Scientist: How does a small protein grip exposed strands where charged side chains surround a few nonpolar patches? That is the problem facing an 82-residue minibinder against the putative DNA-binding protein with PD1-like DNA-binding motif from Desulfomonile tiedjei.

The target is: MSEPFFARLPKDADLLDSITGAFKERSISKASFTVIGAVEGAVLAYYDHQERTYKSKEFSGLMEITSCSGNVSFKDGQIFVHAHIILAGHDFQCYGGHLMQGAKIFAAELHGVPIPGETPERRFDDPTGLFLWAEK

The starting binder is: GKKIIESARVTREELPKLLEKYRPFFSEAMYYALLGFVKIPSSQPMVLENEFKTAGKDRYVEARLKPEGDLIDVKIEVEDRK

Backbone model:
């Protein structure tokens, strides 16, 4: 059974890719995690329920990671990281959403918590249009 | 008015080359986000937008990526704003 771990993610790498890489390199496919730190730029998304589409927007500049949490599971048989994040800009306004690639790490500290048991697989959920873990 | 500058169906392997053709329309962050779309085969549809300037004119670009089986429908539109 894997132990919980800390990882300092590399400066100038992509935040989402680096989180994913930390779990892949440890062969951990079922986990929860949190991250704090700072990024330079980010792309965040929200899910438009009517269009069933992620609408994405870029946020510029150095921003604090005030909250970042998510889970690790399978999608199409591969380790997949699903993360939401809240960023604070230089004016202390906050922006939040679904974390996409595009956030360059200034500093990031990951706390990963492996969860025992079979790793859930995301499948298309017709009522929402999202890829979700199956209900029991 | 809006003008479609790209409308294609491509594989995930072909998508990076297609996006590189339009590289100047995307910030570094946006470009990485669009490339991230190719990493997971069962991606949800995505719209990404950017506002940029060329020759003193404000312009708007919108990239729509929609999975269609093993292919991705890509539509890129631009609009002069001022």
């Amino acid at each position: 059974m894997s132990e919980p771990f800390f990882a300092r993610l590399p400066k100038d790498a992509d935040l989402l890719d680096s989180i994913t890489g930390a779990f892949k390199e440890r062969s951990i496919s079922k986990a929860s995690f949190t991250v704090i730190g700072a990024v330079e730029g980010a792309v965040l998304a929200y899910y438009d329920h009517q269009e069933r589409t992620y609408k994405s927007k870029e946020f510029s500049g150095l921003m604090e990671i005030t909250s970042c949490s998510g889970n690790v599971s399978f999608k199409d048989g591969q380790i997949f990281v699903h993360a939401h994040i809240i960023l604070a800009g230089h004016d202390f306004q906050c922006y939040g959403g679904h974390l996409m690639q595009g956030a360059k790490i200034f500093a990031a500290e990951l706390h990963g918590v492996p969860i025992p048991g079979e790793t859930p697989e995301r499948r298309f959920d017709d009522p929402t249009g999202l890829f979700l873990w199956a209900e029991k | 008015g809006k003008k479609i500058i790209e409308s294609a169906r491509v594989t995930r392997e072909e998508l990076p080359k297609l996006l590189e053709k339009y590289r100047p329309f995307f910030s570094e962050a946006m470009y990485y986000a669009l490339l991230g779309f190719v990493k997971i085969p069962s991606s949800q549809p995505m719209v990404l937008e950017n506002e940029f300037k060329t020759a003193g004119k404000d312009r708007y670009v919108e990239a729509r990526l929609k999975p269609e089986g093993d292919l991705i429908d890509v539509k890129i539109e631009v609009e002069d704003r001022k």

Colleague: Every structure and binding effect here is computed, not measured. Initially, binder P45 and V47 pair backbones with target Y54 and S56. The binder's second helix rests A29 against target E58 and G102, and A33 against V43, while its K39 forms a salt bridge with target D17. The following loop reaches target K75, D76 and F131.

Scientist: With that as the baseline, would A to V at position 33, E to S at 49, N to Y at 50 and R to M at 64 give me a better binder?

Colleague: No, a far worse one is predicted, with no reliable pose. Valine may crowd target V43, and methionine cannot keep binder R64's salt bridge to target E51, but neither mutation is isolated.

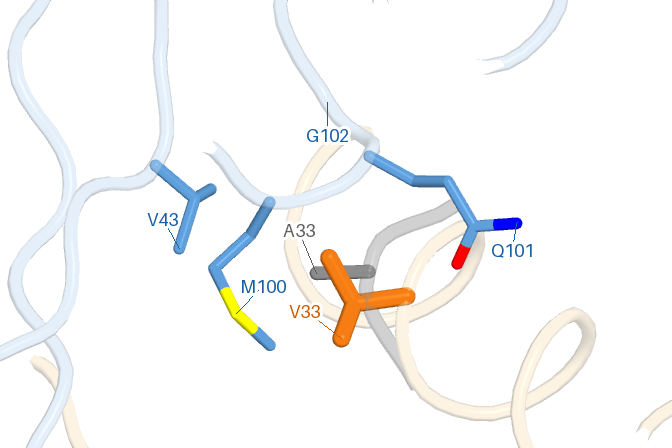
A to V at position 33, with the old side chain gray, the new one orange, and target V43, M100, Q101 and G102 blue. Here and below, any dashes link polar atoms that lie close in one sampled model; the text goes by what most predictions agree on, which may be fewer bonds.

Scientist: Could A to T at position 33, Q to Y at 44, L to I at 48 and E to T at 49 tighten the hold?

Colleague: No, the modelled hold is far looser, and the binder's placement is uncertain. In the baseline, its loop residue Q44 nestles against target Y54, L130 and F131, where a rigid ring may not fit.

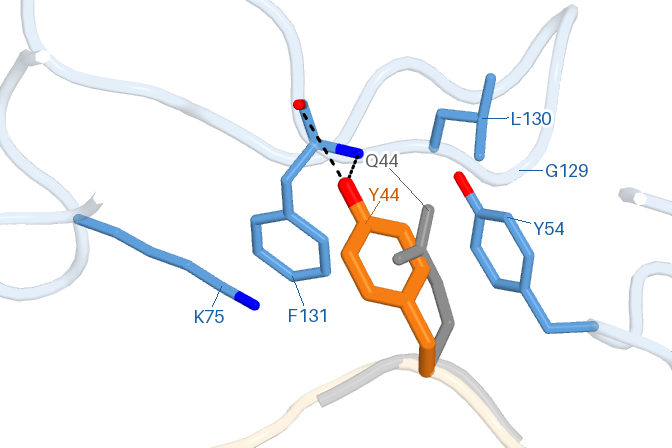
Q to Y at position 44, beside target Y54, L130 and F131.

Scientist: Is A to N at position 29, with M to L at 30, A to I at 33 and L to F at 48, expected to enhance or reduce affinity?

Colleague: It is expected to reduce it greatly. No convincing complex emerges. Both alanines face the target, so enlarging them could push the helix away.

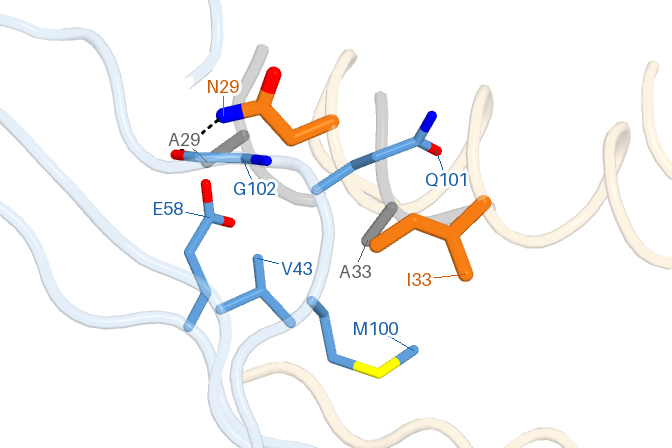
A to N at position 29 and A to I at 33, near target V43, E58 and G102.

Scientist: Would ordering A to G at position 29, A to H at 33, K to V at 39 and S to D at 42 improve the binder?

Colleague: No, it is predicted to be far worse, without a dependable pose. Valine cannot form the salt bridge to target D17, and aspartate may repel target D76, which binder S42 hydrogen-bonds.

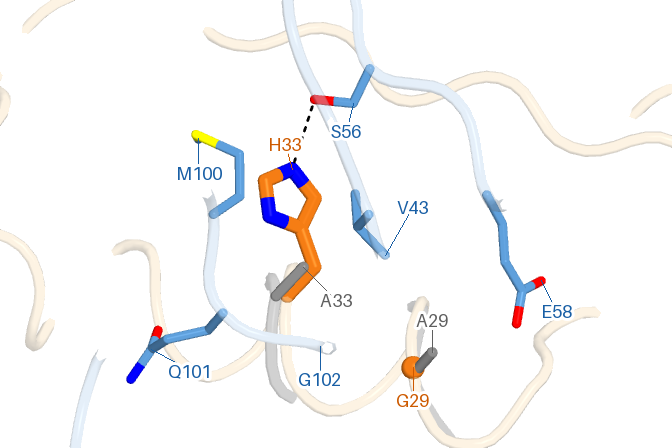
A to H at position 33 and A to G at 29, near target V43, E58 and G102.

Scientist: Could A to L at position 33 and Q to I at 44 strengthen the grip?

Colleague: No, the computed grip is far weaker, and the docking is unresolved. Both original residues touch nonpolar target side chains, so shape may matter more here than added hydrophobicity.

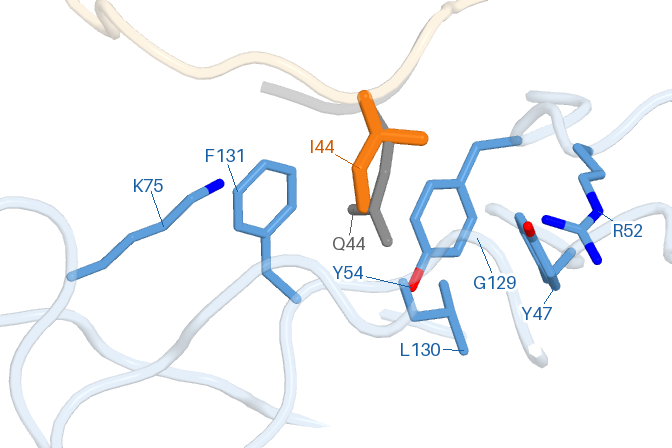
Q to I at position 44, beside target Y54, L130 and F131.

Scientist: Which way should affinity move with S to R at position 43, E to P at 49 and K to R at 66?

Colleague: Upward, by prediction, and this step becomes the baseline. Binder P49 sits against target S56, which glutamate only grazed. Binder R43 now brushes the target, while R66 makes no lasting contact. Binder M30, P41 and M46 gain packing on target V43, Q78 and Y54 respectively, though L48 loses its packing on S56. Proline may steady the strand, but its share is unknown.

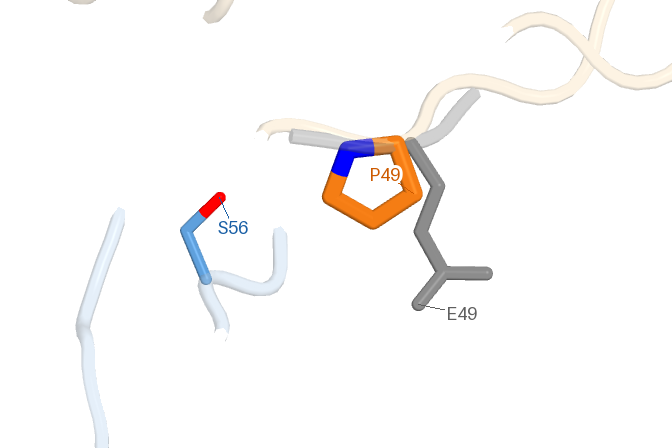
E to P at position 49, beside target S56.

Scientist: Would I to V at position 4, V to I at 47, N to S at 50 and E to K at 51 make a better binder?

Colleague: Yes, a better one is predicted, and all four carry forward. Of these, only I47 steadily touches the target, keeping valine's packing on T53 and K55 and its backbone bonds to Y54 and S56. Its extra carbon may fit more snugly, though the contacts show no clear cause.

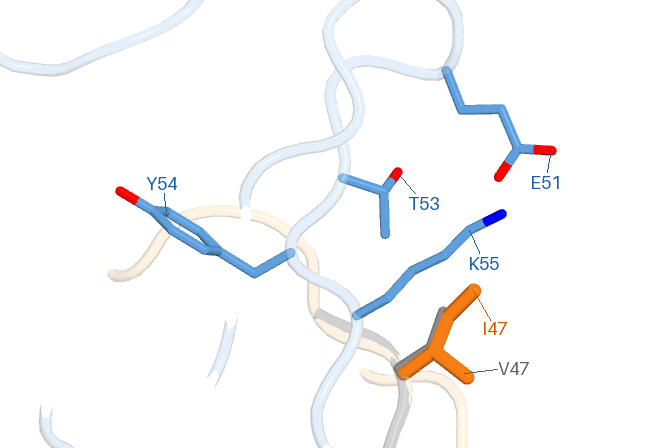
V to I at position 47, beside target T53, Y54 and K55.

Scientist: Could A to L at position 29 and M to A at 30 give a tighter hold?

Colleague: No, a far looser one is expected, with no trustworthy pose. Leucine may crowd target E58 and G102, while alanine lacks methionine's reach toward target V43.

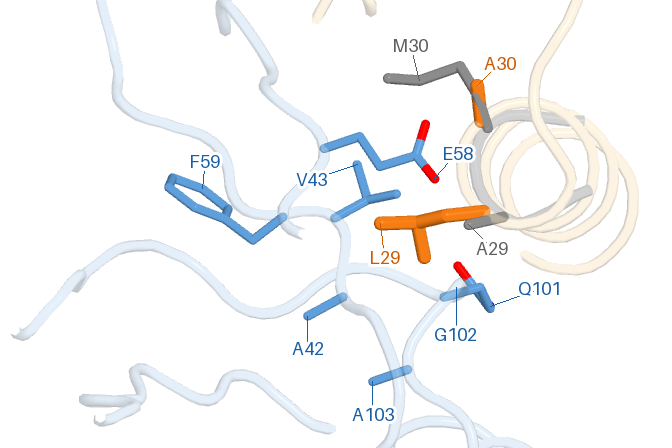
A to L at position 29 and M to A at 30, overlaid on the baseline pose near target V43, E58 and G102.

Scientist: Should P to A at position 41, P to D at 45, L to R at 48 and R to E at 66 raise or lower affinity?

Colleague: Predicted affinity falls sharply, and no clear binding mode remains. Binder P41 lies against target D76 and Q78, and P45 against T53. Their rings may hold the loop in shape for strand pairing.

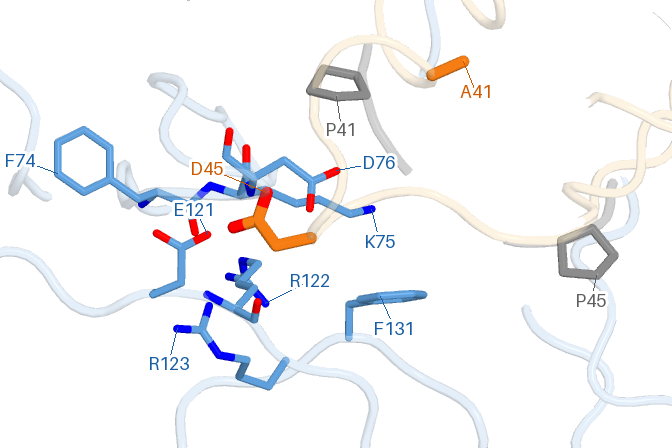
P to D at position 45 and P to A at 41, overlaid on the baseline pose with target K75, D76 and F131.

Scientist: Would I gain from A to L at position 29, K to R at 39 and I to V at 72?

Colleague: No, the model rates it far worse and cannot place it reliably. Arginine keeps the charge that suits target D17, and binder I72 has no regular target contact, so suspicion falls again on leucine at 29.

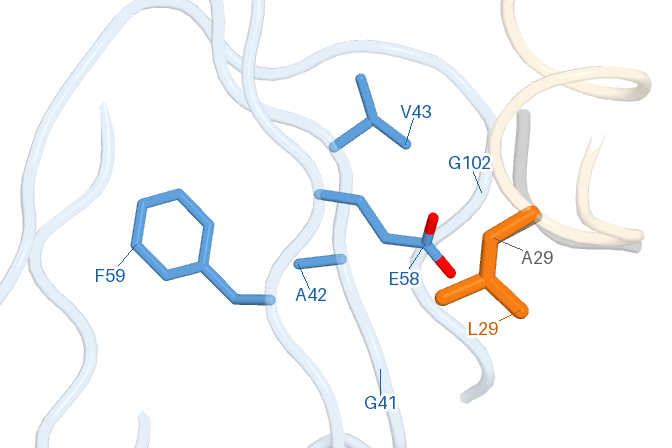
A to L at position 29, near target V43, E58 and G102.

Scientist: Could M to E at position 30, A to G at 33 and P to V at 41 firm up the hold?

Colleague: No, it is computed to be far looser, with the pose in doubt. Glutamate would bring negative charge toward target E58, glycine removes the methyl touching target V43, and valine may loosen the loop near target D76.

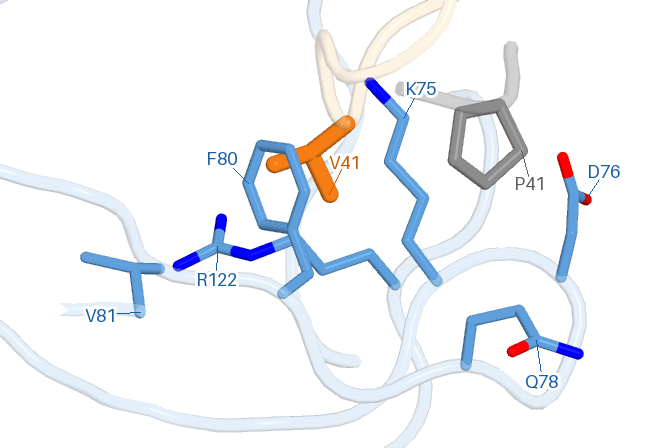
P to V at position 41, overlaid on the baseline pose near target D76, Q78 and F80.

Scientist: Are S to H at position 42, I to Y at 47 and P to E at 49 together enhancing or reducing?

Colleague: They are expected to be strongly reducing. Binder Y47 keeps the backbone pairing but loses target T53. Binder H42 still hydrogen-bonds target D76 but lacks serine's backbone bonds to K75 and D76, and binder E49 only skims the surface. The binder's L48 gains packing while its M30 and M46 lose theirs, suggesting that strand pairing alone is insufficient.

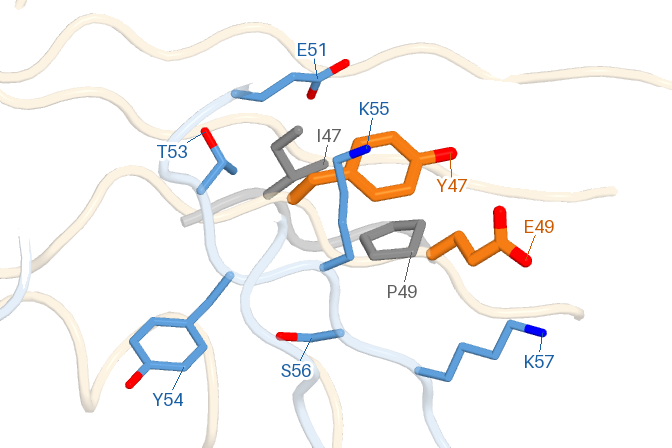
I to Y at position 47 and P to E at 49, along target T53 through K57.

Scientist: Would G to I at position 36, K to A at 39 and R to F at 64 be a better design to order?

Colleague: No, a far worse one by prediction, lacking a credible pose. Alanine cannot pair with target D17, and isoleucine may not fit where glycine just grazes target Q101.

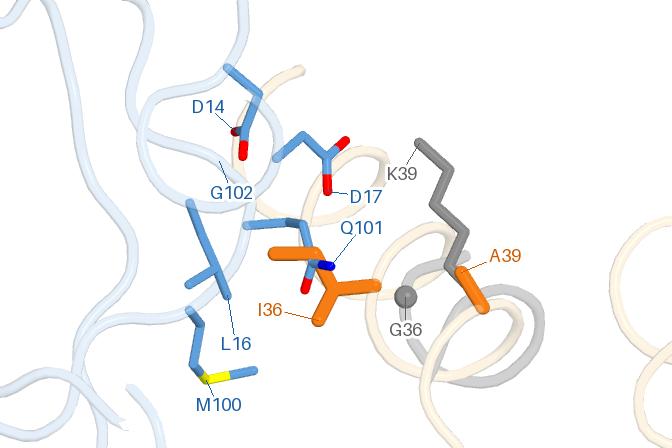
K to A at position 39 and G to I at 36, overlaid on the baseline pose near target D17 and Q101.

Scientist: Could M to A at position 30, K to R at 39, M to W at 46 and P to L at 49 tighten binding?

Colleague: No, modelled binding is looser. Binder R39 keeps the salt bridge to target D17, and W46 and L49 add hydrogen bonds to target S56. But binder A30 hardly reaches target V43 and E58, and A29 and P41 lose packing on target E58 and D76 respectively. Those losses may outweigh the new bonds.

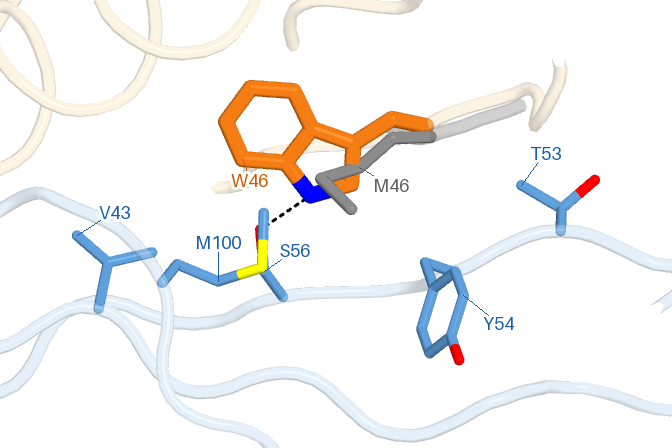
M to W at position 46, beside target Y54, S56 and M100.

Scientist: What is expected of affinity with G to L at position 36 and Q to F at 44?

Colleague: A large predicted drop, with no settled placement. Both mutations add bulk, near target Q101 and Y54 respectively, and either could overfill its space.

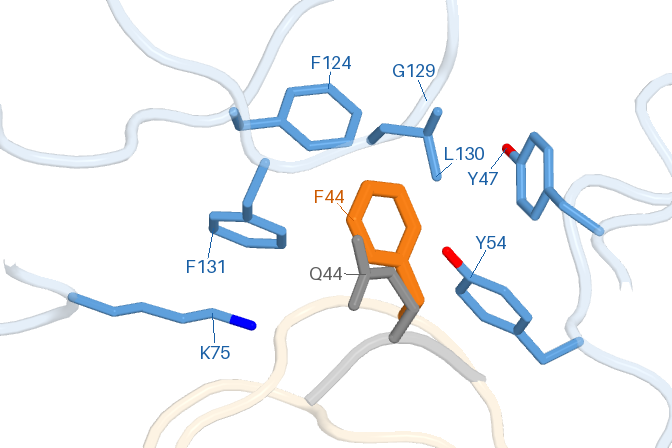
Q to F at position 44, overlaid on the baseline pose near target Y54, L130 and F131.

Scientist: Would Y to F at position 31 and Y to T at 32 give me a better binder?

Colleague: Yes, it is predicted to be better and becomes the baseline. Position 31 has no stable target contact either way. Binder T32 stays against target Q101 and G102 but gives up tyrosine's packing on D14 and hydrogen bond to D17. The contacts do not explain this gain.

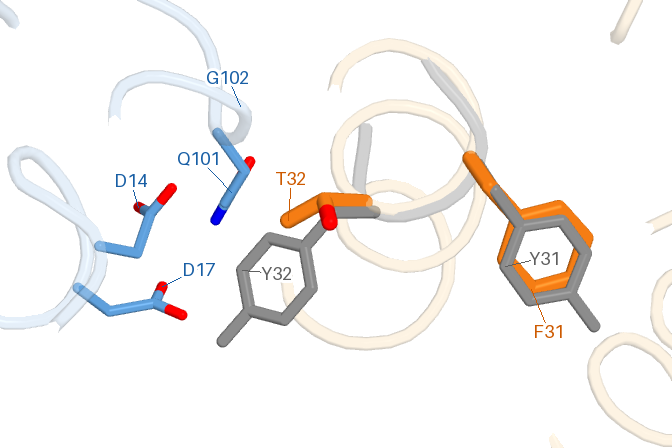
Y to T at position 32 and Y to F at 31, with target D14, D17, Q101 and G102.

Scientist: Could M to L at position 30 and I to V at 47 improve the grip?

Colleague: No, the computed grip is weaker. Both positions keep their partners, and binder R64 gains a salt bridge to target E51, but A29 and M46 lose packing on target E58 and Y54 respectively. Small shape changes may shift how neighbors sit.

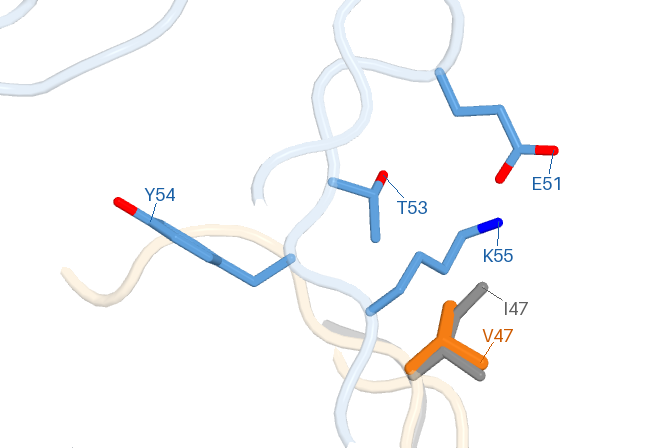
I to V at position 47, beside target T53, Y54 and K55.

Scientist: Would S to G at position 27, M to Q at 30, I to M at 40 and P to A at 49 enhance or reduce affinity?

Colleague: A steep reduction is expected, and the complex is ill-defined. Glycine lacks the hydroxyl serine offers target E58, and the other mutations may disturb packing on target V43, F80 and S56.

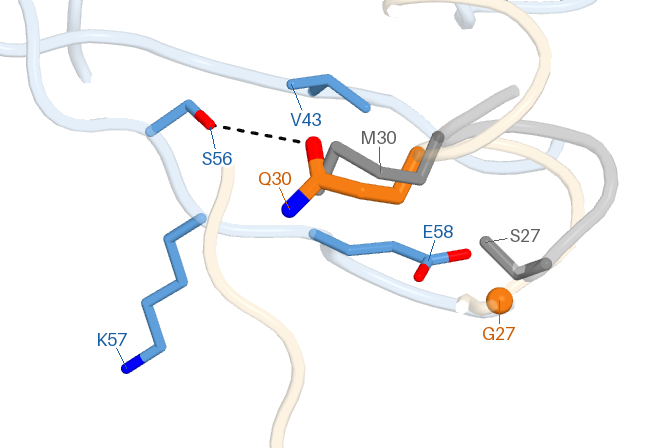
M to Q at position 30 and S to G at 27, near target V43 and E58.

Scientist: Would ordering S to A at position 27, I to L at 47 and P to D at 49 improve on the baseline?

Colleague: No, the prediction is far worse, with no secure pose. Alanine also lacks that hydroxyl, leucine reshapes the contact with target T53 and K55, and aspartate replaces the ring against target S56. Any could contribute.

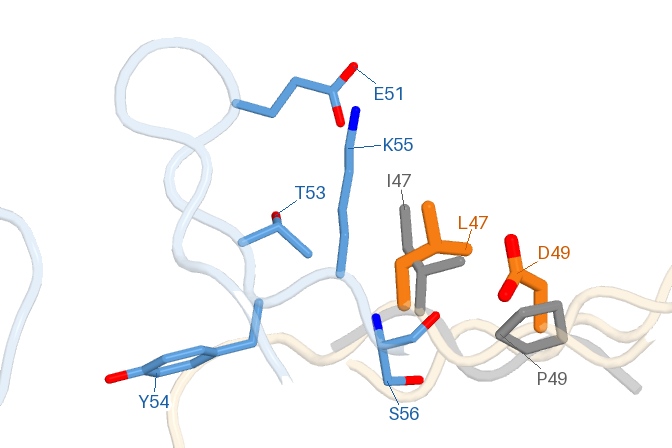
I to L at position 47 and P to D at 49, along target T53 through S56.

Scientist: Which design comes out best overall?

Colleague: The baseline that adds F31 and T32 to the earlier R43, P49, R66, V4, I47, S50 and K51. It has a confidently modelled interface and is predicted to bind far better than the start.

Its sequence is: GKKVIESARVTREELPKLLEKYRPFFSEAMFTALLGFVKIPSRQPMILPSKFKTAGKDRYVEARLRPEGDLIDVKIEVEDRK

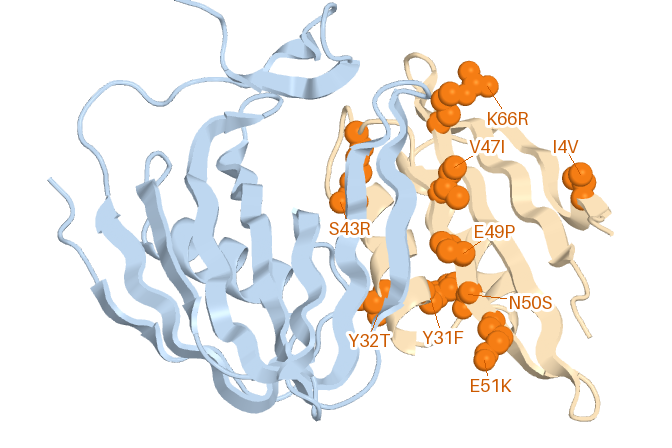
The final complex, with the target pale blue, the binder pale orange, and side chains that differ from the start as orange spheres.

Scientist: So what does this target want from a binder?

Colleague: The predictions favor backbone pairing with target Y54 and S56, supported by nonpolar binder residues P45, M46, I47 and P49. On the binder's helix, they favor alanine at 29 and 33, flexible methionine at 30 against target V43, compact threonine at 32, and a positive charge at 39 for target D17. In its loops, serines at 27 and 42 hydrogen-bond target E58 and D76, I40 and P41 cover target F80 and D76, and Q44 lies against target Y54, L130 and F131.

They disfavor designs that add bulk at binder positions 29, 33 or 36, put aromatic rings at 44 or 47, introduce acids at 30, 42 or 49, or replace the interface prolines. Since every step combines mutations, each single-position preference remains an inference.